Side-chain substitutions in a minibinder against ENY2

The target was transcription and mRNA export factor ENY2: MDEKLVSSGERDRLKELLRTRLVECGWRDELRAHCKEVLKERDVETTTVDDLVAAVTPKGRASVPDSIKRELLHQIRNFLSNQQEDSS

The starting design was an 87-residue minibinder: SPEQAAADAESVRKLRANFEELERDADELARYGNGGGDDHIRILAPLVFLEGSLARVRPIAKTRADARELLRRITKFKADFVRLLIN

Backbone model:
Amino acid sequence: MDEKLVSSGERDRLKELLRTRLVECGWRDELRAHCKEVLKERDVETTTVDDLVAAVTPKGRASVPDSIKRELLHQIRNFLSNQQEDSS
Amino acid sequence: SPEQAAADAESVRKLRANFEELERDADELARYGNGGGDDHIRILAPLVFLEGSLARVRPIAKTRADARELLRRITKFKADFVRLLIN
């Protein structure tokens, strides 16, 4: 599956689509604010980047709107349908 | 004050150590720019961390040469990191 997406350039297109949608819905700004709050609470002197990633990932995953997830899945399904057999 | 000077030195030491750990992982960080939402977190978190480090070291750099050098290093790394990931 990933091999077909990568070799066709579709993975890169879908990555850019996700980035665009996440910026448009404010997800990136909300997550940035959350990262800043975690650093404020834990102090940048005593927190590694890996610690920060681990601390913010659950909220980041939960904050992705379902509509964006469904849009991506729809486009992946359409791409794979076109690759395996044409829509008739 | 000697207490402030000791605190500033320790702060620079801790900030440098954490920055150098991130710097060592630069190739791995670049690879994280290719994925879904988790990869966005793995890119965004280092950027916020670098911004937080700059904000902490900048006042110390007014009086300490080692902090000024660290400020320069973090600033350059952040600029290079952004160029590699969003081009």

The site was mostly helical. Target Leu18, Leu22, Trp27 and Leu31 formed one hydrophobic patch, and Leu39, Val49 and Leu52 formed another beside the loop from Asp43 to Thr48. Charged target residues at the site included Glu45, Asp50 and Arg61. The binder met this surface with its first and second helices. All structures and effects on binding came from computational prediction, and none was measured.

Trial 1 made p.Gly37Val in the binder's second helix, where glycine had only grazed target Leu18 and Trp27. Incorporating it was predicted to boost affinity greatly, and this variant became the running best. The valine rested against target Trp27 and Val64. It probably filled a hydrophobic space that glycine, having no side chain, had left open.

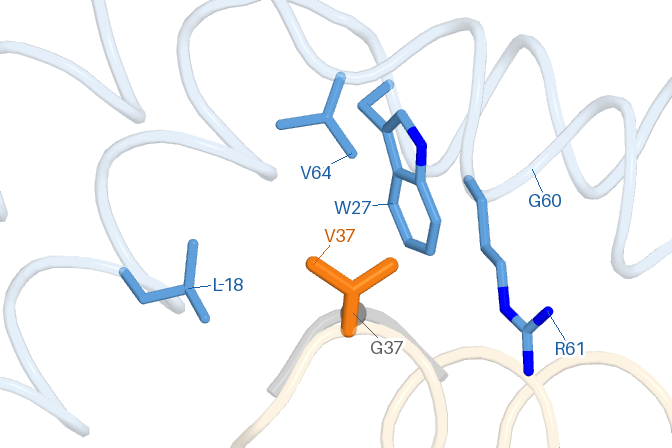
Binder p.Gly37Val, with the old residue in gray, the new one in orange, and target Leu18, Trp27, Gly60, Arg61 and Val64 in blue. In every panel, a dashed line is a polar contact in that particular model; the text counts only contacts that most of the models share.

Trial 2 made p.Phe49Ile in the binder's second helix, replacing a ring that touched target Leu39, Val44, Thr47, Thr48, Val49 and Leu52. The predicted affinity trailed that of the running best. Isoleucine kept target Leu39, Val49 and Leu52 but missed the loop residues, suggesting that the ring's reach mattered. Binder Arg56 also lost target Val44, although binder Arg42 gained a salt bridge to target Asp50.

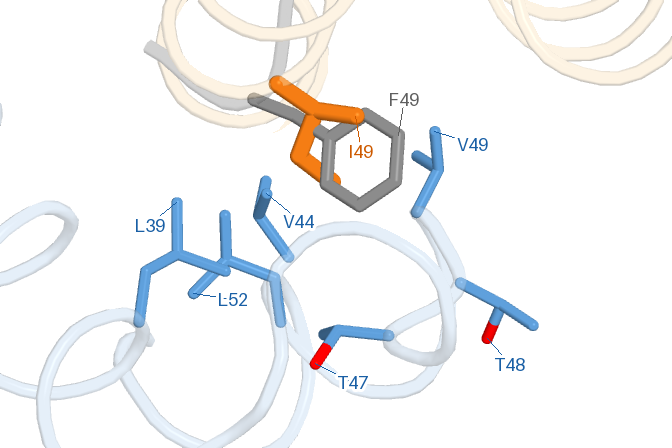
Binder p.Phe49Ile among target Leu39, Val44, Thr47, Thr48, Val49 and Leu52.

Trial 3 examined p.Asp25Lys in the binder's first helix, where the aspartate lay near another negative charge, target Asp50. Modelled binding was diminished. The lysine found no stable partner on the target, which may be why reversing the charge brought no benefit. Elsewhere, binder Lys14 gained a salt bridge to target Glu45, and binder Arg56 came away from target Val44.

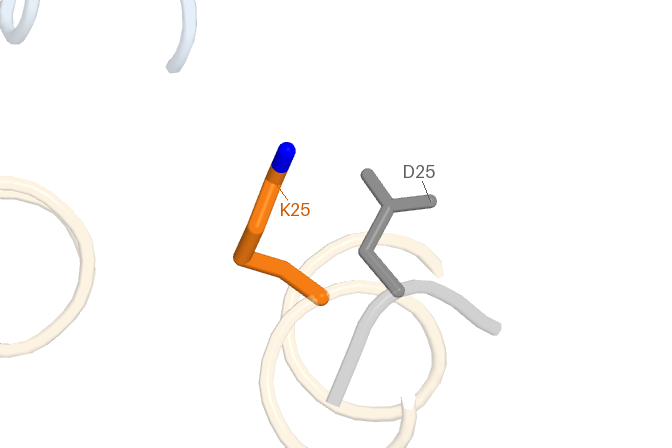
Binder p.Asp25Lys, with the old binder overlaid on the new pose and no target residue near enough to draw.

Trial 4 introduced p.His40Phe in the binder's second helix, where histidine lay against target Arg19, Leu22 and Trp27. This binder was expected to bind far less avidly than the running best. It could not be placed reliably on the target, so there were no new contacts to interpret. Histidine's smaller ring or its polar nitrogens may have suited this spot, but that remained a guess.

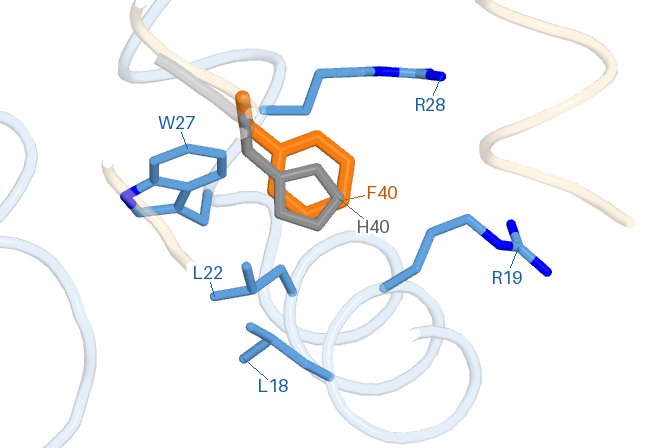
Binder p.His40Phe with target Leu18, Arg19, Leu22, Trp27 and Arg28.

Trial 5 made p.Ile41Met at the next binder position, which contacted target Trp27, Leu31, Thr57 and Gly60. The substitution was predicted to reduce affinity. Methionine touched the same residues, so its contacts did not explain the drop, though the stiffer, branched isoleucine may have fitted more snugly. Binder Phe49 lost target Thr48, binder Glu21 moved away from target Asp50, and the backbone of binder Gly33 gained a hydrogen bond to target Arg11.

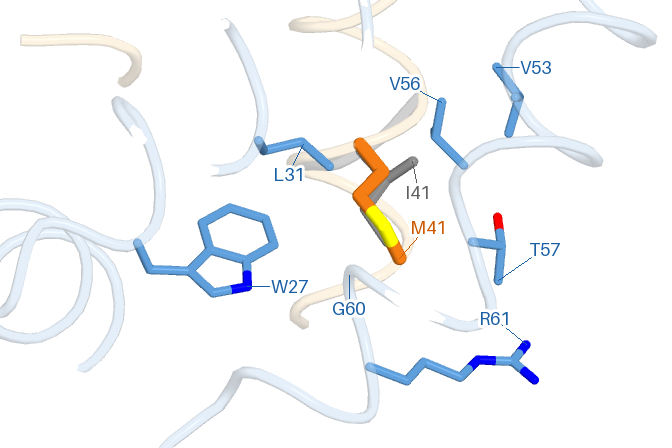
Binder p.Ile41Met among target residues including Trp27, Leu31, Thr57 and Gly60.

Trial 6 placed p.Leu15Tyr in the binder's first helix, where leucine leaned on target Glu45. The computed affinity fell short of the running best's. Tyrosine still touched only that glutamate, while binder Phe49 lost target Leu39. The added bulk may have disturbed nearby packing without finding a new partner.

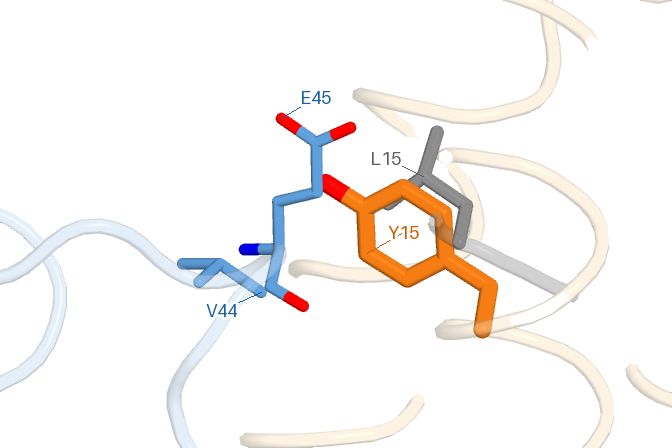
Binder p.Leu15Tyr beside target Val44 and Glu45.

Trial 7 examined p.Pro46Ile within the binder's second helix, where proline sat against target Val49. Predicted binding was enhanced, and the substitution joined p.Gly37Val in the running best. Isoleucine itself hardly reached that valine, but binder Asp25 now did. Binder Arg42 gained a salt bridge to target Asp50 and contact with target Val53, while binder Val37 lost target Trp27. Proline cannot donate a backbone hydrogen bond, so replacing it plausibly relaxed the helix and helped its neighbours settle onto the target.

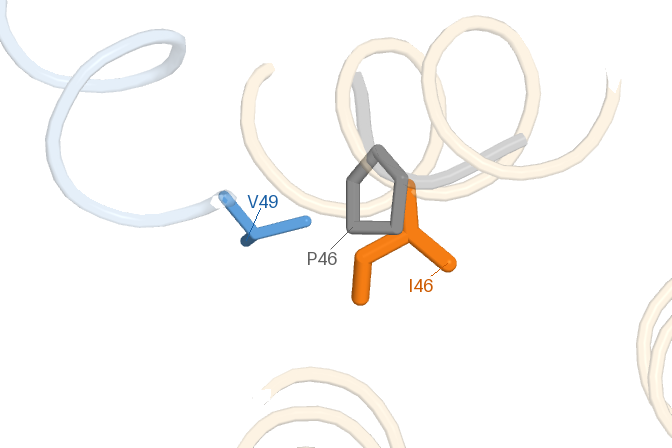
Binder p.Pro46Ile beside target Val49.

Trial 8 made p.Val48Ile in the binder's second helix, facing target Arg32, Cys35 and Lys36. The variant was expected to bind about as avidly as the running best and was not carried forward. Isoleucine met the same residues, so its extra carbon apparently found little more to bury.

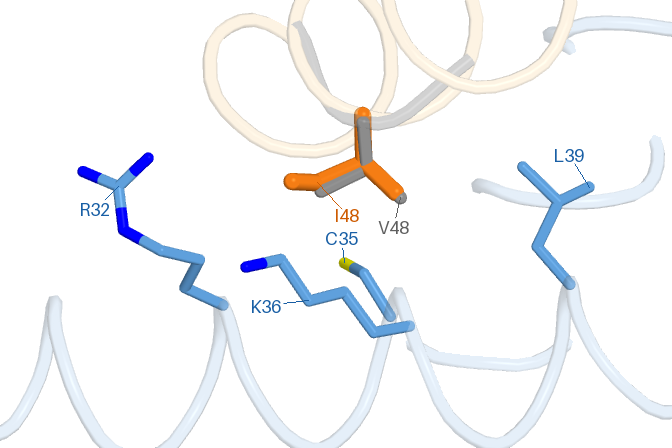
Binder p.Val48Ile with target Arg32, Cys35, Lys36 and Leu39.

Trial 9 introduced p.Lys14Tyr in the binder's first helix, where lysine lay along target Glu45. Incorporating it left predicted affinity essentially unaltered, and lysine stayed. Tyrosine lay against the same glutamate, suggesting that this contact did not depend on a positive charge.

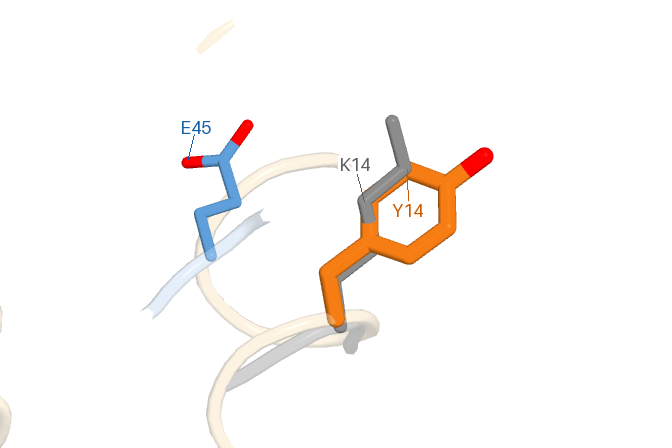
Binder p.Lys14Tyr beside target Glu45.

Trial 10 made p.Asn18Leu in the binder's first helix, where asparagine hydrogen-bonded to the backbone of target Val44, Glu45 and Thr47. The computed affinity roughly equalled that of the running best, which was retained. Leucine made packing contacts with target Glu45 and Thr48, while binder Lys14, Asp25 and Phe49 lost target Glu45, Val49 and Leu39, respectively. Burying a nonpolar side chain may have offset the lost hydrogen bonds and contacts.

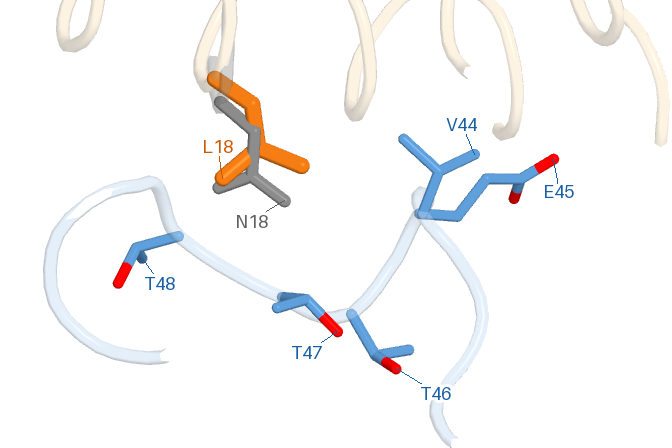
Binder p.Asn18Leu with target Val44, Glu45, Thr46, Thr47 and Thr48.

Trial 11 examined p.Asp38Ser in the binder's second helix, where aspartate formed a salt bridge with target Arg61. Modelled binding was largely unaffected, and aspartate was kept. Serine only brushed the arginine, and binder Asp25 lost target Val49. The bridge was perhaps worth little, as is common when water competes for both charges.

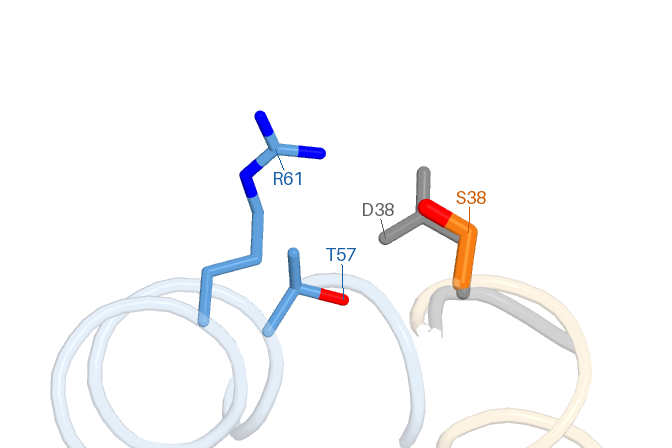
Binder p.Asp38Ser near target Thr57 and Arg61.

Trial 12 placed p.Gly33Ala in a binder loop, at a position with no lasting target contact. This binder was predicted to hold the target about as tightly as the running best and was set aside. Alanine just skimmed target Lys15, probably too lightly to matter.

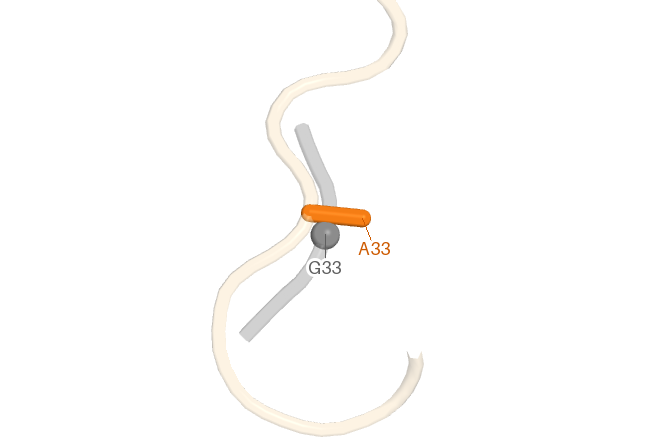
Binder p.Gly33Ala, with no target residue near enough to draw.

Trial 13 made p.Arg56Met in the binder's second helix, where arginine formed salt bridges with target Asp43 and Glu45 and touched Val44. The substitution was predicted to make no appreciable difference to affinity, so arginine remained. Methionine lay against target Val44 and Glu45, and binder Glu21 no longer sat near target Asp50. Packing and reduced repulsion may have compensated for the missing bridges.

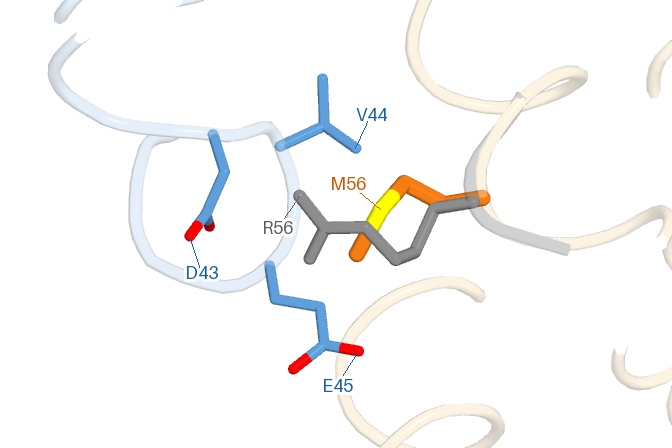
Binder p.Arg56Met with target Asp43, Val44 and Glu45.

Trial 14 introduced p.Leu15Asn, replacing a binder leucine that now touched both Val44 and Glu45 of the target. The modelled affinity was on a par with that of the running best, and leucine stayed. Asparagine touched and hydrogen-bonded to target Glu45, but binder Asn18 lost its bond to that residue's backbone, and binder Asp25 lost target Val49. The gains and losses seemed to cancel.

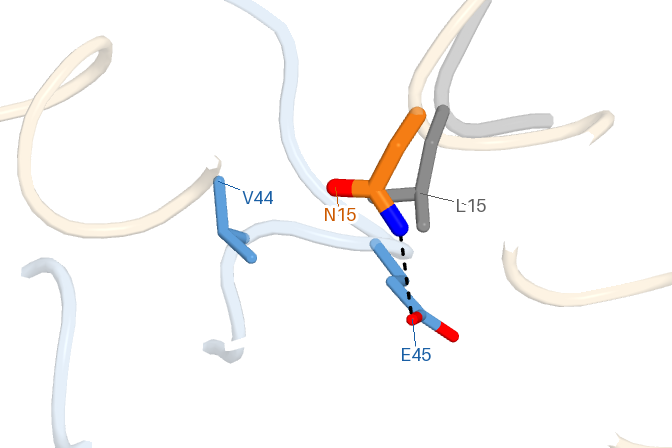
Binder p.Leu15Asn beside target Val44 and Glu45.

Trial 15 examined p.Asp25Lys again, with the binder's aspartate now resting on target Val49 and still near target Asp50. Predicted binding was about unchanged, and the substitution was not kept. Lysine touched both residues and formed a salt bridge with target Asp50, but binder Arg42 lost its own, so one bridge probably just replaced another. The background differed from trial 3 only by p.Pro46Ile, illustrating how one substitution can alter the effect of another.

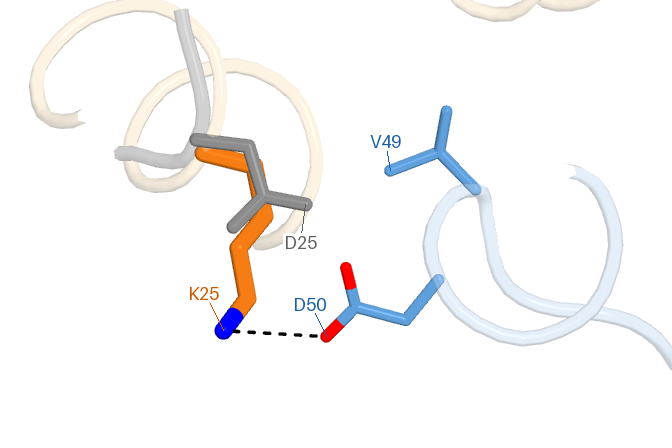
Binder p.Asp25Lys beside target Val49 and Asp50.

Trial 16 made p.Asp38Glu, lengthening the binder side chain that paired with target Arg61. The variant was expected to bind with much the same avidity as the running best and did not replace it. Glutamate preserved the salt bridge, and the flexible arginine presumably accommodated either length.

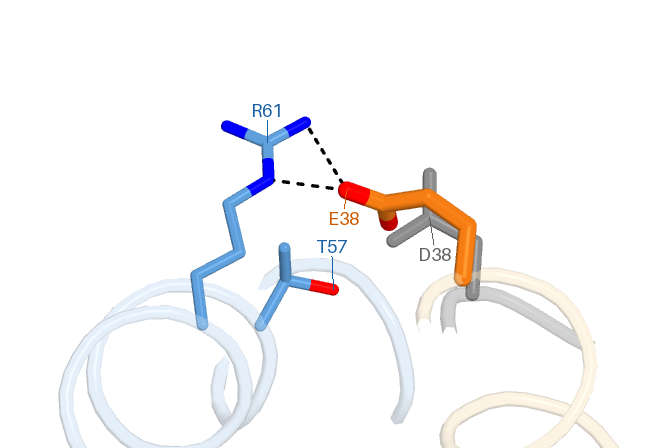
Binder p.Asp38Glu near target Thr57 and Arg61.

Trial 17 made p.Asp38Arg, reversing the binder's charge in that same pair. Incorporating it left computed affinity about where it was, and aspartate was retained. The new arginine sat close to the likewise positive target Arg61. Together with the serine and glutamate variants, this suggested that charge at binder position 38 counted for little.

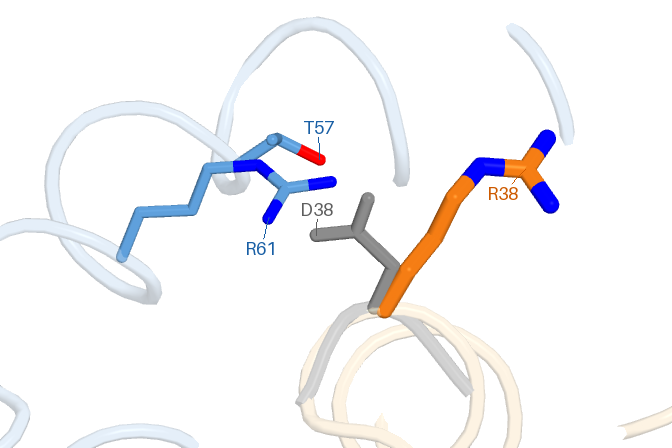
Binder p.Asp38Arg near target Thr57 and Arg61.

The best design overall carried p.Gly37Val and p.Pro46Ile. It had a confidently modelled interface and was predicted to bind far better than the start. Its sequence was: SPEQAAADAESVRKLRANFEELERDADELARYGNGGVDDHIRILAILVFLEGSLARVRPIAKTRADARELLRRITKFKADFVRLLIN

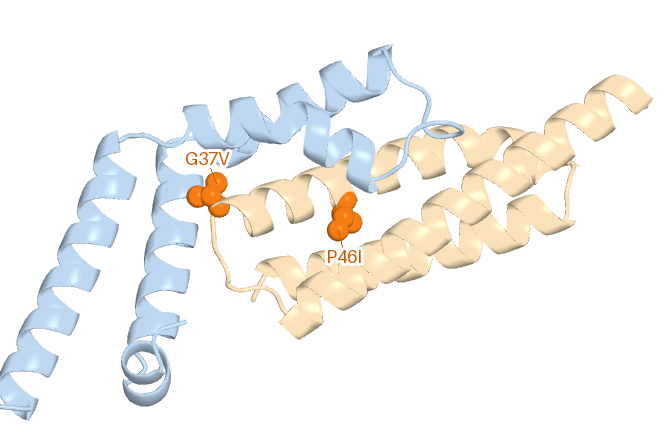
The final complex, with the target in pale blue, the binder in pale orange, and binder Val37 and Ile46 as orange spheres.

Taken together, the predictions favored a binder whose second helix covered both hydrophobic patches of ENY2. Around target Leu18, Trp27 and Val64, they preferred a compact nonpolar valine to glycine at binder position 37, histidine to phenylalanine at 40, and branched isoleucine to methionine at 41. At the other patch, they favored an aromatic ring at binder position 49, large enough to reach the target's loop. Between these, isoleucine did better than proline at binder position 46, apparently by helping other residues make contact.

The predictions were tolerant of the substitutions tried at binder positions 14, 18, 33, 38, 48 and 56, even where salt bridges or hydrogen bonds disappeared. They argued most strongly against phenylalanine at binder position 40 and glycine at 37, and also against methionine at 41, proline at 46, isoleucine at 49 and a bulky tyrosine at 15. Lysine at binder position 25 was at best neutral, despite the opposite charge on target Asp50.